# Mutating a minibinder against a bacterial HTH arsR-type domain-containing protein

The target was a bacterial HTH arsR-type domain-containing protein.

Target sequence: MYTTPDLQLIPETAAVFSNAARLGILERLMTGPCIVGDLVQSTGLEQAVISKQLGLLRSAGLLVCQAQGRCREYRLAHPEAVASALSALSILGEAVASNLRDCPKRTVRKTRTGQSSKEVLP

Starting minibinder sequence: SNFLSFELEEEIRELLEEQRELRRKLREEFRAHGGGRSAEGWSPRAREILRQFLRVMRERVELLEQLQ

The two are predicted to dock like this:
């Protein structure tokens, strides 16, 4: 019997890296466990925004939450998986950027080195 | 207006170069230390490299929003 939770988590994990607030939260979690107040301070964002992004990260399975008195303490659950995803996205981004450079763009700026650079650029 | 857009594109290009270097460093760190599945198995150096990787990705997203 196949479980459906893994299939439901794939879109959420793919979306993690498209949002600056979520990336800022992940960035802070690399320096240690934190509570919401720590995240408000490090990101400068409102608590409601932070709480929403934490919910998304929890749904993606990337957070471990522990009760610490009356606060929830958060930490990153799978740093190796995050590192692997970042590496894959950076490879894709490099490929996309290379493809965009190979397609001429309109520019308003004249280049001084372009006079004889045809042999340099295939 | 074109000069501002050009400067933002240059910043993104610089972040892409940094991202490439961080990816290489992280791969080397995992190869050297076997890459644990939990944070407990990570060296402080690996954690800092990942933190910097996340920072670069965040700055890229922020800058790309400015170009649109």
């Amino acid at each position: 019997m196949y479980t459906t939770p893994d299939l439901q988590l794939i879109p959420e994990t793919a979306a993690v890296f498209s949002n600056a607030a979520r990336l800022g939260i992940l960035e802070r979690l690399m320096t240690g466990p934190c509570i919401v107040g720590d995240l408000v301070q490090s990101t400068g964002l409102e608590q409601a925004v932070i709480s929403k992004q934490l919910g998304l990260l929890r749904s993606a399975g990337l957070l471990v939450c522990q009760a610490q008195g009356r606060c929830r303490e958060y930490r990153l659950a799978h740093p190796e998986a995050v590192a692997s995803a970042l590496s894959a996205l950076s490879i894709l981004g490099e490929a996309v950027a290379s493809n965009l450079r190979d397609c001429p763009k309109r520019t308003v700026r004249k280049t001084r080195t372009g006079q004889s650079s045809k042999e340099v650029l295939p | 207006s074109n000069f501002l857009s050009f400067e933002l594109e240059e910043e993104i290009r610089e972040l892409l170069e940094e991202q490439r270097e961080l990816r290489r460093k992280l791969r080397e760190e995992f190869r050297a230390h076997g890459g644990g599945r939990s944070a407990e198995g990570w060296s402080p150096r690996a954690r800092e490299i990942l933190r910097q990787f996340l920072r670069v990705m965040r700055e890229r997203v922020e800058l790309l929003e400015q170009l649109q």

All structures and binding outcomes described here were computed, and none was measured.

## Contacts around target E27 and S90

In the first trial, R55N was set against the starting design, the initial incumbent, and its predicted binding was far inferior. R55, on the binder's second helix, had rested against target E27, whereas the variant could not be placed reliably on the target. Asparagine is shorter and neutral, so the loss probably reflected the removal of positive charge near that glutamate.

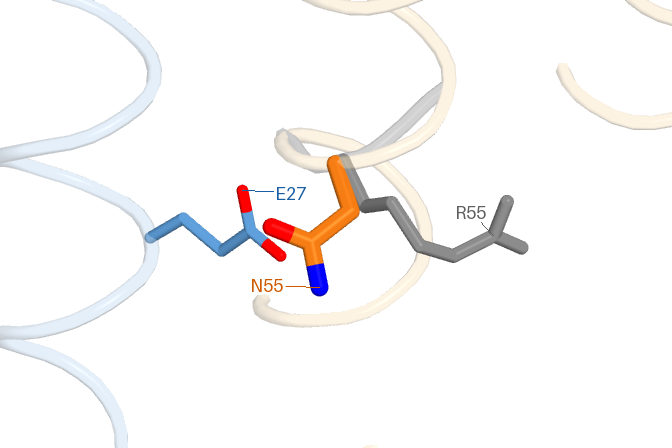
R55N near target E27, overlaid on the earlier pose, with the old side chain gray, the new one orange and target residues blue. In every panel, a dashed line is a polar contact in that particular model; a bond that most other predictions lack is treated as absent in the text.

With R23F, computed affinity declined sharply, and no dependable complex emerged. From the first helix, binder R23 had lain against target S87 and I91, hydrogen bonded to S90 and formed a salt bridge with E94. A phenyl ring can supply neither polar interaction, which plausibly accounted for the decline.

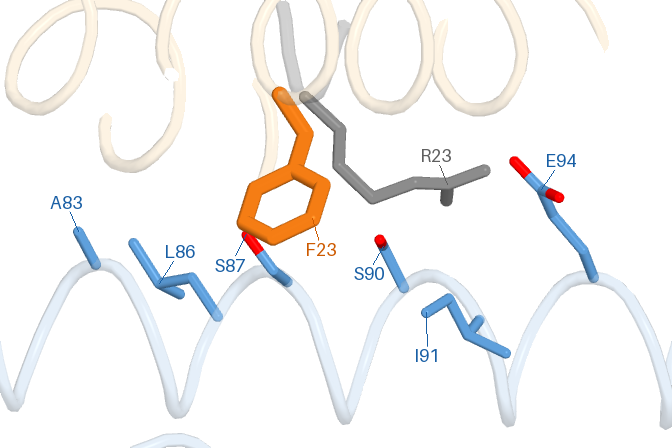
R23F overlaid on the earlier pose, beside target S87, S90, I91 and E94.

The F53Y variant was predicted to be a much weaker binder than the incumbent. F53, on the second helix, had packed against target L86, S87 and S90, but with tyrosine the binding mode became uncertain. Since the two differ only by a hydroxyl, the site may have lacked either room or a hydrogen-bonding partner for it.

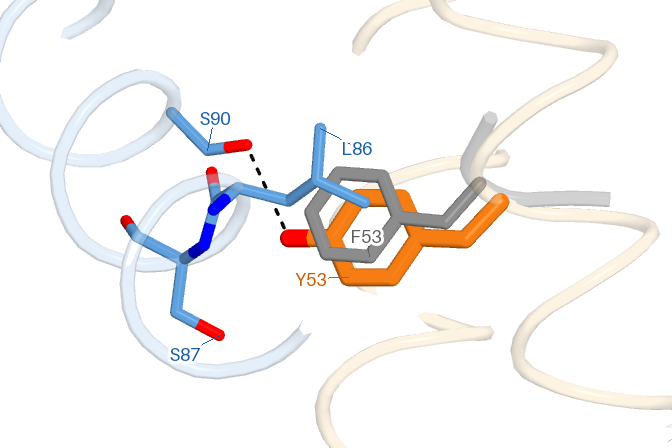
F53Y beside target L86, S87 and S90.

## The hydrophobic patch and its surroundings

When R20Y+S38F+W42K+L54V was compared with the incumbent, its modelled binding proved far inferior, with no trustworthy pose. Binder R20 had touched target E94, while in the connecting loop S38 had grazed target P79 and W42 had covered P79 and E80. Binder L54 had sat among target L26, E27, M30 and L86. Losing the tryptophan ring or shortening the leucine could each have loosened the packing, but the four mutations could not be separated.

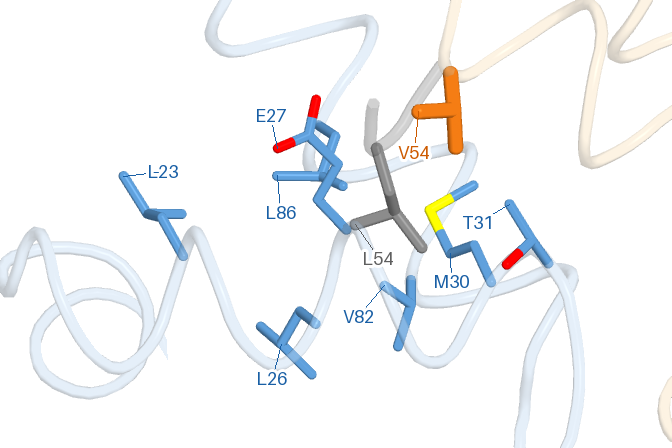
L54V among target L23, L26, E27, M30 and L86.

In silico, the affinity of F6Y was on par with that of the incumbent, which was retained. Neither ring made persistent contact with the target from this first-helix position. The hydroxyl that had been so costly at binder position 53 appeared harmless away from the interface.

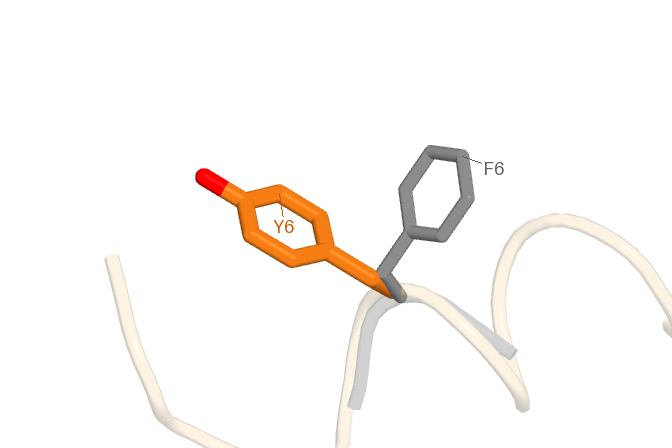
F6Y, with the old binder overlaid on the new pose and no target residue close enough to draw.

R20N+R37Y+W42I+L50V gave a far weaker predicted binder that lacked a well-defined position on the target. Besides again replacing binder R20 and W42, it altered loop residue R37, which had brushed target A77, P79 and E80, and second-helix L50, which had packed against target M30, P79 and A83. Smaller side chains at 42 and 50 may have left this largely nonpolar surface poorly covered, although no mutation was tested alone.

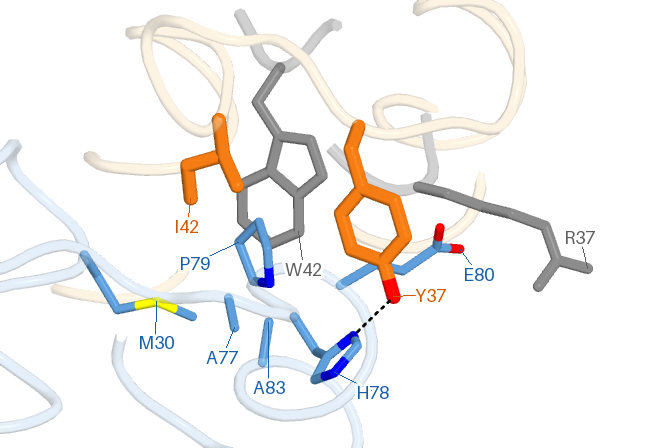
R37Y and W42I near target M30, A77, H78, P79, E80 and A83.

Set against the incumbent, L50F+L54I showed inferior predicted binding. Binder F50 kept target M30 and A83 and exchanged P79 for V82 and L86. Binder I54 kept target L26, E27 and M30 but traded L86 for L23, and binder W42 newly reached M30. The patch thus remained covered, and the contacts offered no clear explanation for the decline.

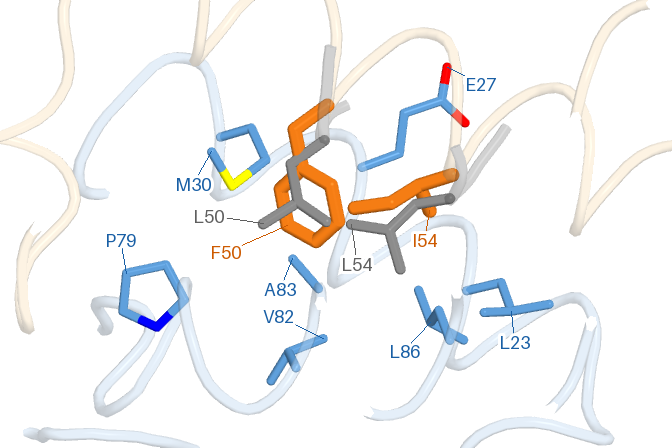
L50F and L54I against target L23, E27, M30, P79, V82, A83 and L86.

The computed affinity of R23N also fell, though less steeply than that of R23F. Binder N23 hydrogen bonded to target S87 and touched S87 and S90, but lost arginine's hydrogen bond to S90, contact with I91 and salt bridge to E94. Together, the two substitutions suggested that a polar group suited the serines, while length and charge were needed to engage the glutamate beyond.

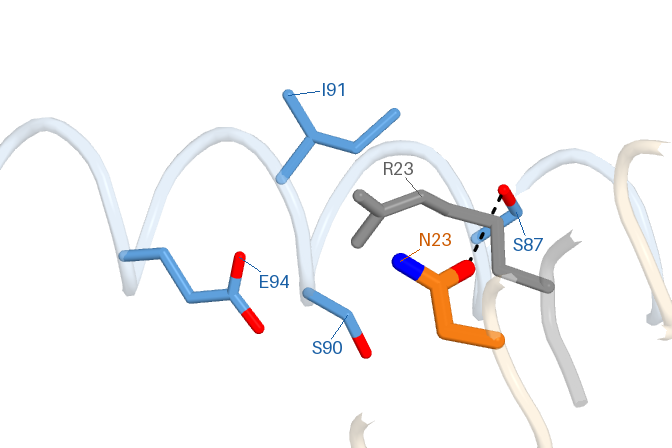
R23N beside target S87, S90, I91 and E94.

The R23Q+L26A+F30L+R37I variant was expected to bind much more weakly, and its placement was unresolved. It removed the charge of binder R23, shrank binder L26 and F30, both of which had rested on target A83 from the first helix, and made loop position 37 nonpolar. The result agreed with the other replacements of R23, but reduced packing on A83 may also have contributed.

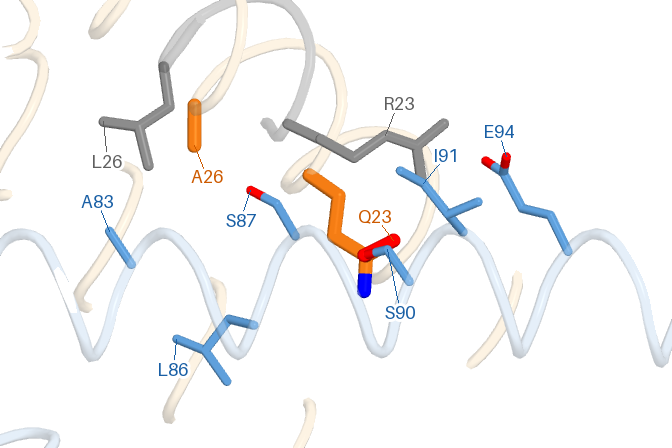
R23Q and L26A near target A83, L86, S87, S90, I91 and E94.

G35P+L50M was judged superior in predicted binding and became the incumbent. In the binder's loop, P35 packed against target E80, where glycine had made no lasting contact. Binder M50 retained target M30 and A83, left P79, and reached V82 and L86. Target M30 also gained contact with binder W42 while losing it with binder L54. Proline may have stiffened the loop, and flexible methionine may have fitted the patch well, but neither could be credited alone.

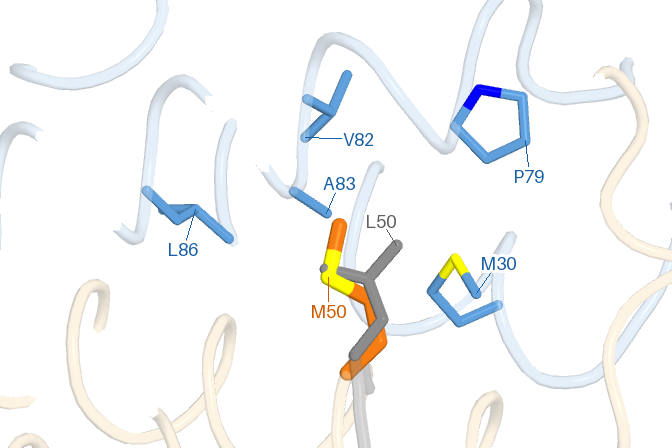
L50M against target M30, P79, V82, A83 and L86.

## The binder's helices and the intervening loop

With R51N+R55A, modelled affinity dropped far below that of the new incumbent, and no reliable complex was obtained. Binder R51, on the second helix, had formed a salt bridge with target E27 and packed against E27, M30 and T31, while R55 had also touched E27. As with R55N, removing positive charge around this glutamate was a likely cause, although the separate cost of replacing R51 remained unknown.

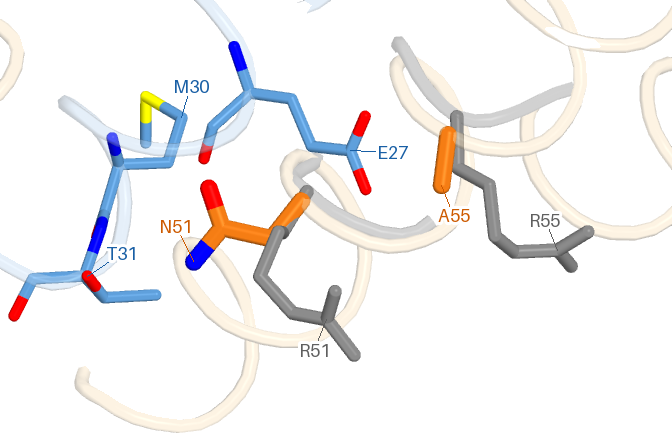
R51N and R55A overlaid on the earlier pose, near target E27, M30 and T31.

The A32R+R37E+S38N+M50F variant was a weaker predicted binder than the incumbent. Binder position 32 stayed clear of the target, and loop positions 37 and 38 lost their faint contacts around target P79. Binder F50 touched the same target residues as methionine had, namely M30, V82, A83 and L86. Both variants carrying F50 had now fared worse, hinting that a rigid ring fitted less well, though it was never tested alone. Placing a glutamate near target E80 might also have been unfavorable.

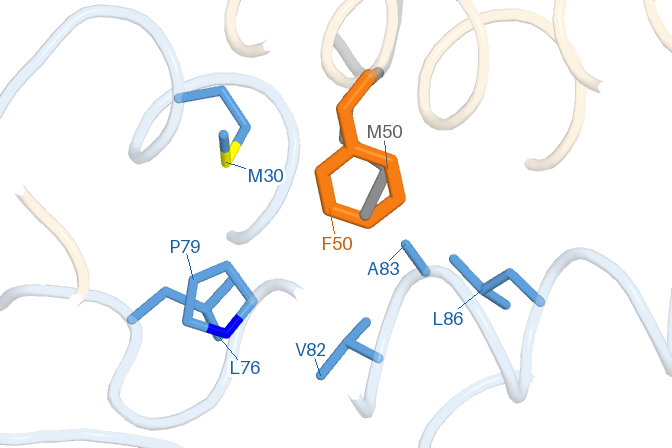
M50F against target M30, L76, P79, V82, A83 and L86.

Compared with the incumbent, Q19H was far inferior in computed binding and yielded no convincing pose. Binder Q19 had packed against target S90 from the first helix. That modest contact did not readily explain so large an effect, though a stiff imidazole may have been harder to accommodate than a flexible amide.

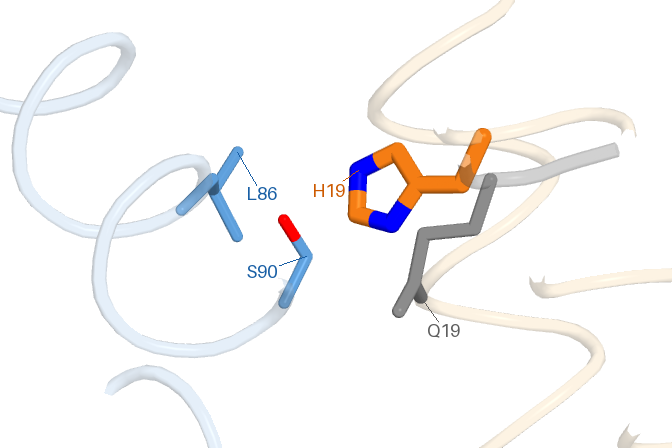
Q19H beside target L86 and S90.

Predicted affinity declined steeply with L26Q+R37Y, and the binder shifted on the target. Binder L26 had only skimmed target A83, whereas Q26 hydrogen bonded to S87; Y37 lost arginine's light contact with target H78, P79 and E80. Binder A39 and L54 gained contact with target P79 and M30, respectively. However, binder R23 left target S87, binder R47 left target M30, and the salt bridge between binder E40 and target R75 broke. The new contacts apparently did not compensate for this rearrangement.

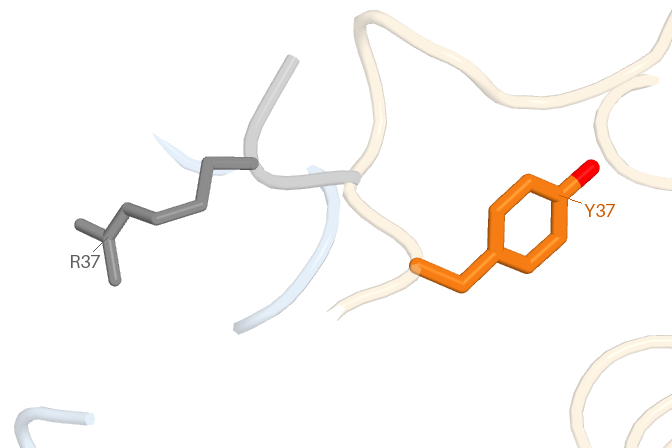
R37Y, with the old binder overlaid on the new pose and no target residue near enough to draw.

The E17A variant was essentially no different from the incumbent in predicted binding and was not carried forward. Neither glutamate nor alanine engaged the target consistently from this first-helix position, so the charge seemed dispensable.

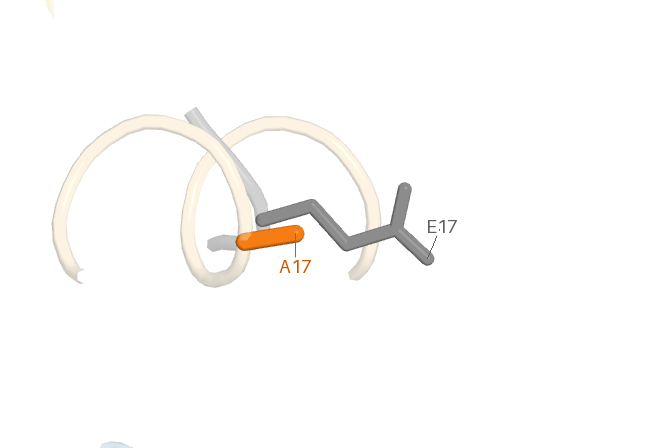
E17A, with no target residue close enough to draw.

When M57N was set against the incumbent, its modelled binding was far inferior and its pose could not be established. Binder M57, on the second helix, had lain against target L23, L86 and L89. A short polar amide would cover these leucines poorly and find no hydrogen-bonding partner in their side chains, which probably explained the loss.

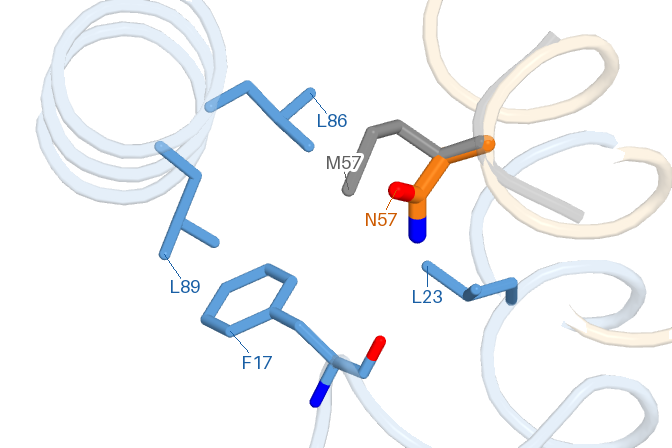
M57N overlaid on the earlier pose, among target F17, L23, L86 and L89.

## The surface around target M30 and P79

In silico, A39L improved on the incumbent's affinity and took its place. Alanine at this loop position had scarcely reached target P79, whereas leucine packed against both P79 and M30. Elsewhere, binder R20 formed a salt bridge with target E94 and binder L54 regained target M30, while binder R47 and R51 lost contact with target M30 and T31, respectively. The gain was attributable to this single mutation, most plausibly because the larger side chain covered more nonpolar surface.

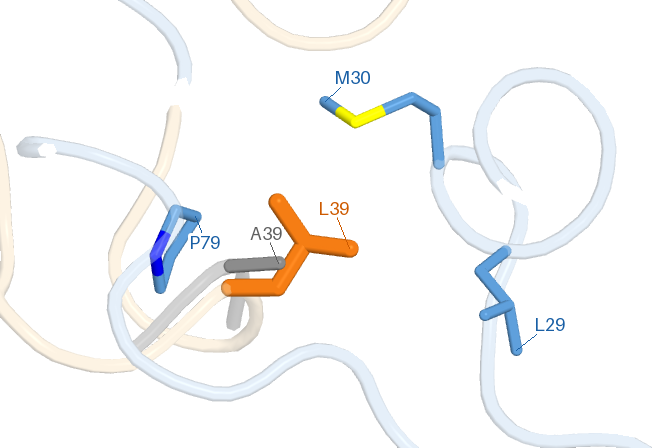
A39L beside target L29, M30 and P79.

The L4P+G34P+G41E+L54I variant was a stronger predicted binder than the incumbent and replaced it. Binder position 4, in the first helix, and loop positions 34 and 41 had no sustained target contact before or after. Binder I54 kept target L26, E27, M30 and L86 and added L23, which binder M57 relinquished, and binder R37 settled against target E80. Replacing two glycines may have restrained the loop. L54I had also appeared in the unfavorable pairing with L50F, so its own contribution remained uncertain.

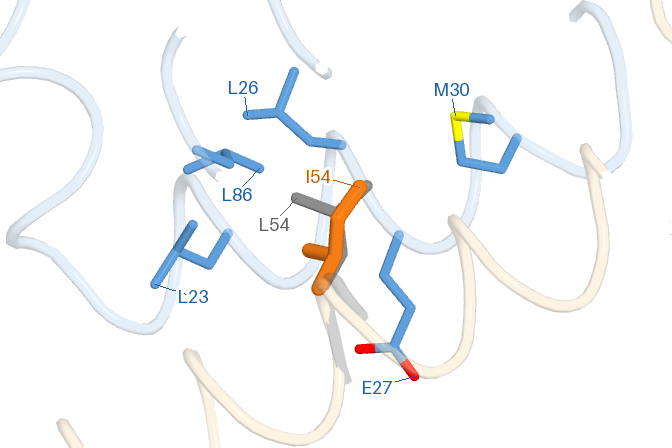
L54I among target L23, L26, E27, M30 and L86.

## The interface as a whole

The best design overall carried L4P+G34P+G35P+A39L+G41E+L50M+L54I. It was predicted to bind far better than the starting design, with a confidently modelled interface.

Final sequence: SNFPSFELEEEIRELLEEQRELRRKLREEFRAHPPGRSLEEWSPRAREIMRQFIRVMRERVELLEQLQ

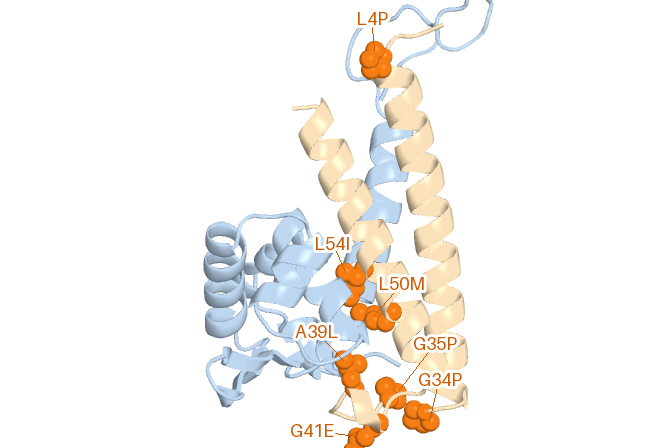
The final complex, with the target pale blue, the binder pale orange and side chains that differ from the start shown as orange spheres.

The predictions favored a nonpolar center over target L23, L26, M30, P79, V82, A83 and L86. On the binder's second helix, this meant methionine at 50, phenylalanine at 53, isoleucine or leucine at 54 and methionine at 57, with F30 of the first helix resting on target A83. The loop extended this cover over target M30 and P79 through W42 and L39, the latter being the only gain traced to a single mutation. Loop prolines at 34 and 35 accompanied improvements, although only alongside other changes.

Around that center, the predictions favored long, charged or polar side chains. Binder R51, R55 and R58 surrounded target E27, while binder R23 linked target S90 and E94, with R20 also touching E94. Binder Q19 hydrogen bonded to the backbone of target S90, and binder E40 paired with target R75.

The changes most clearly disfavored in the models were replacing binder R23 or R55 with neutral residues, adding a hydroxyl to F53, placing a short polar side chain at 57 and substituting histidine at 19. Combinations that replaced W42, shrank 50 or 54 to valine, put phenylalanine at 50 or altered L26 and R37 also fared poorly, though the responsible mutations were not isolated. The substitutions at binder positions 6 and 17, away from the target, made little predicted difference.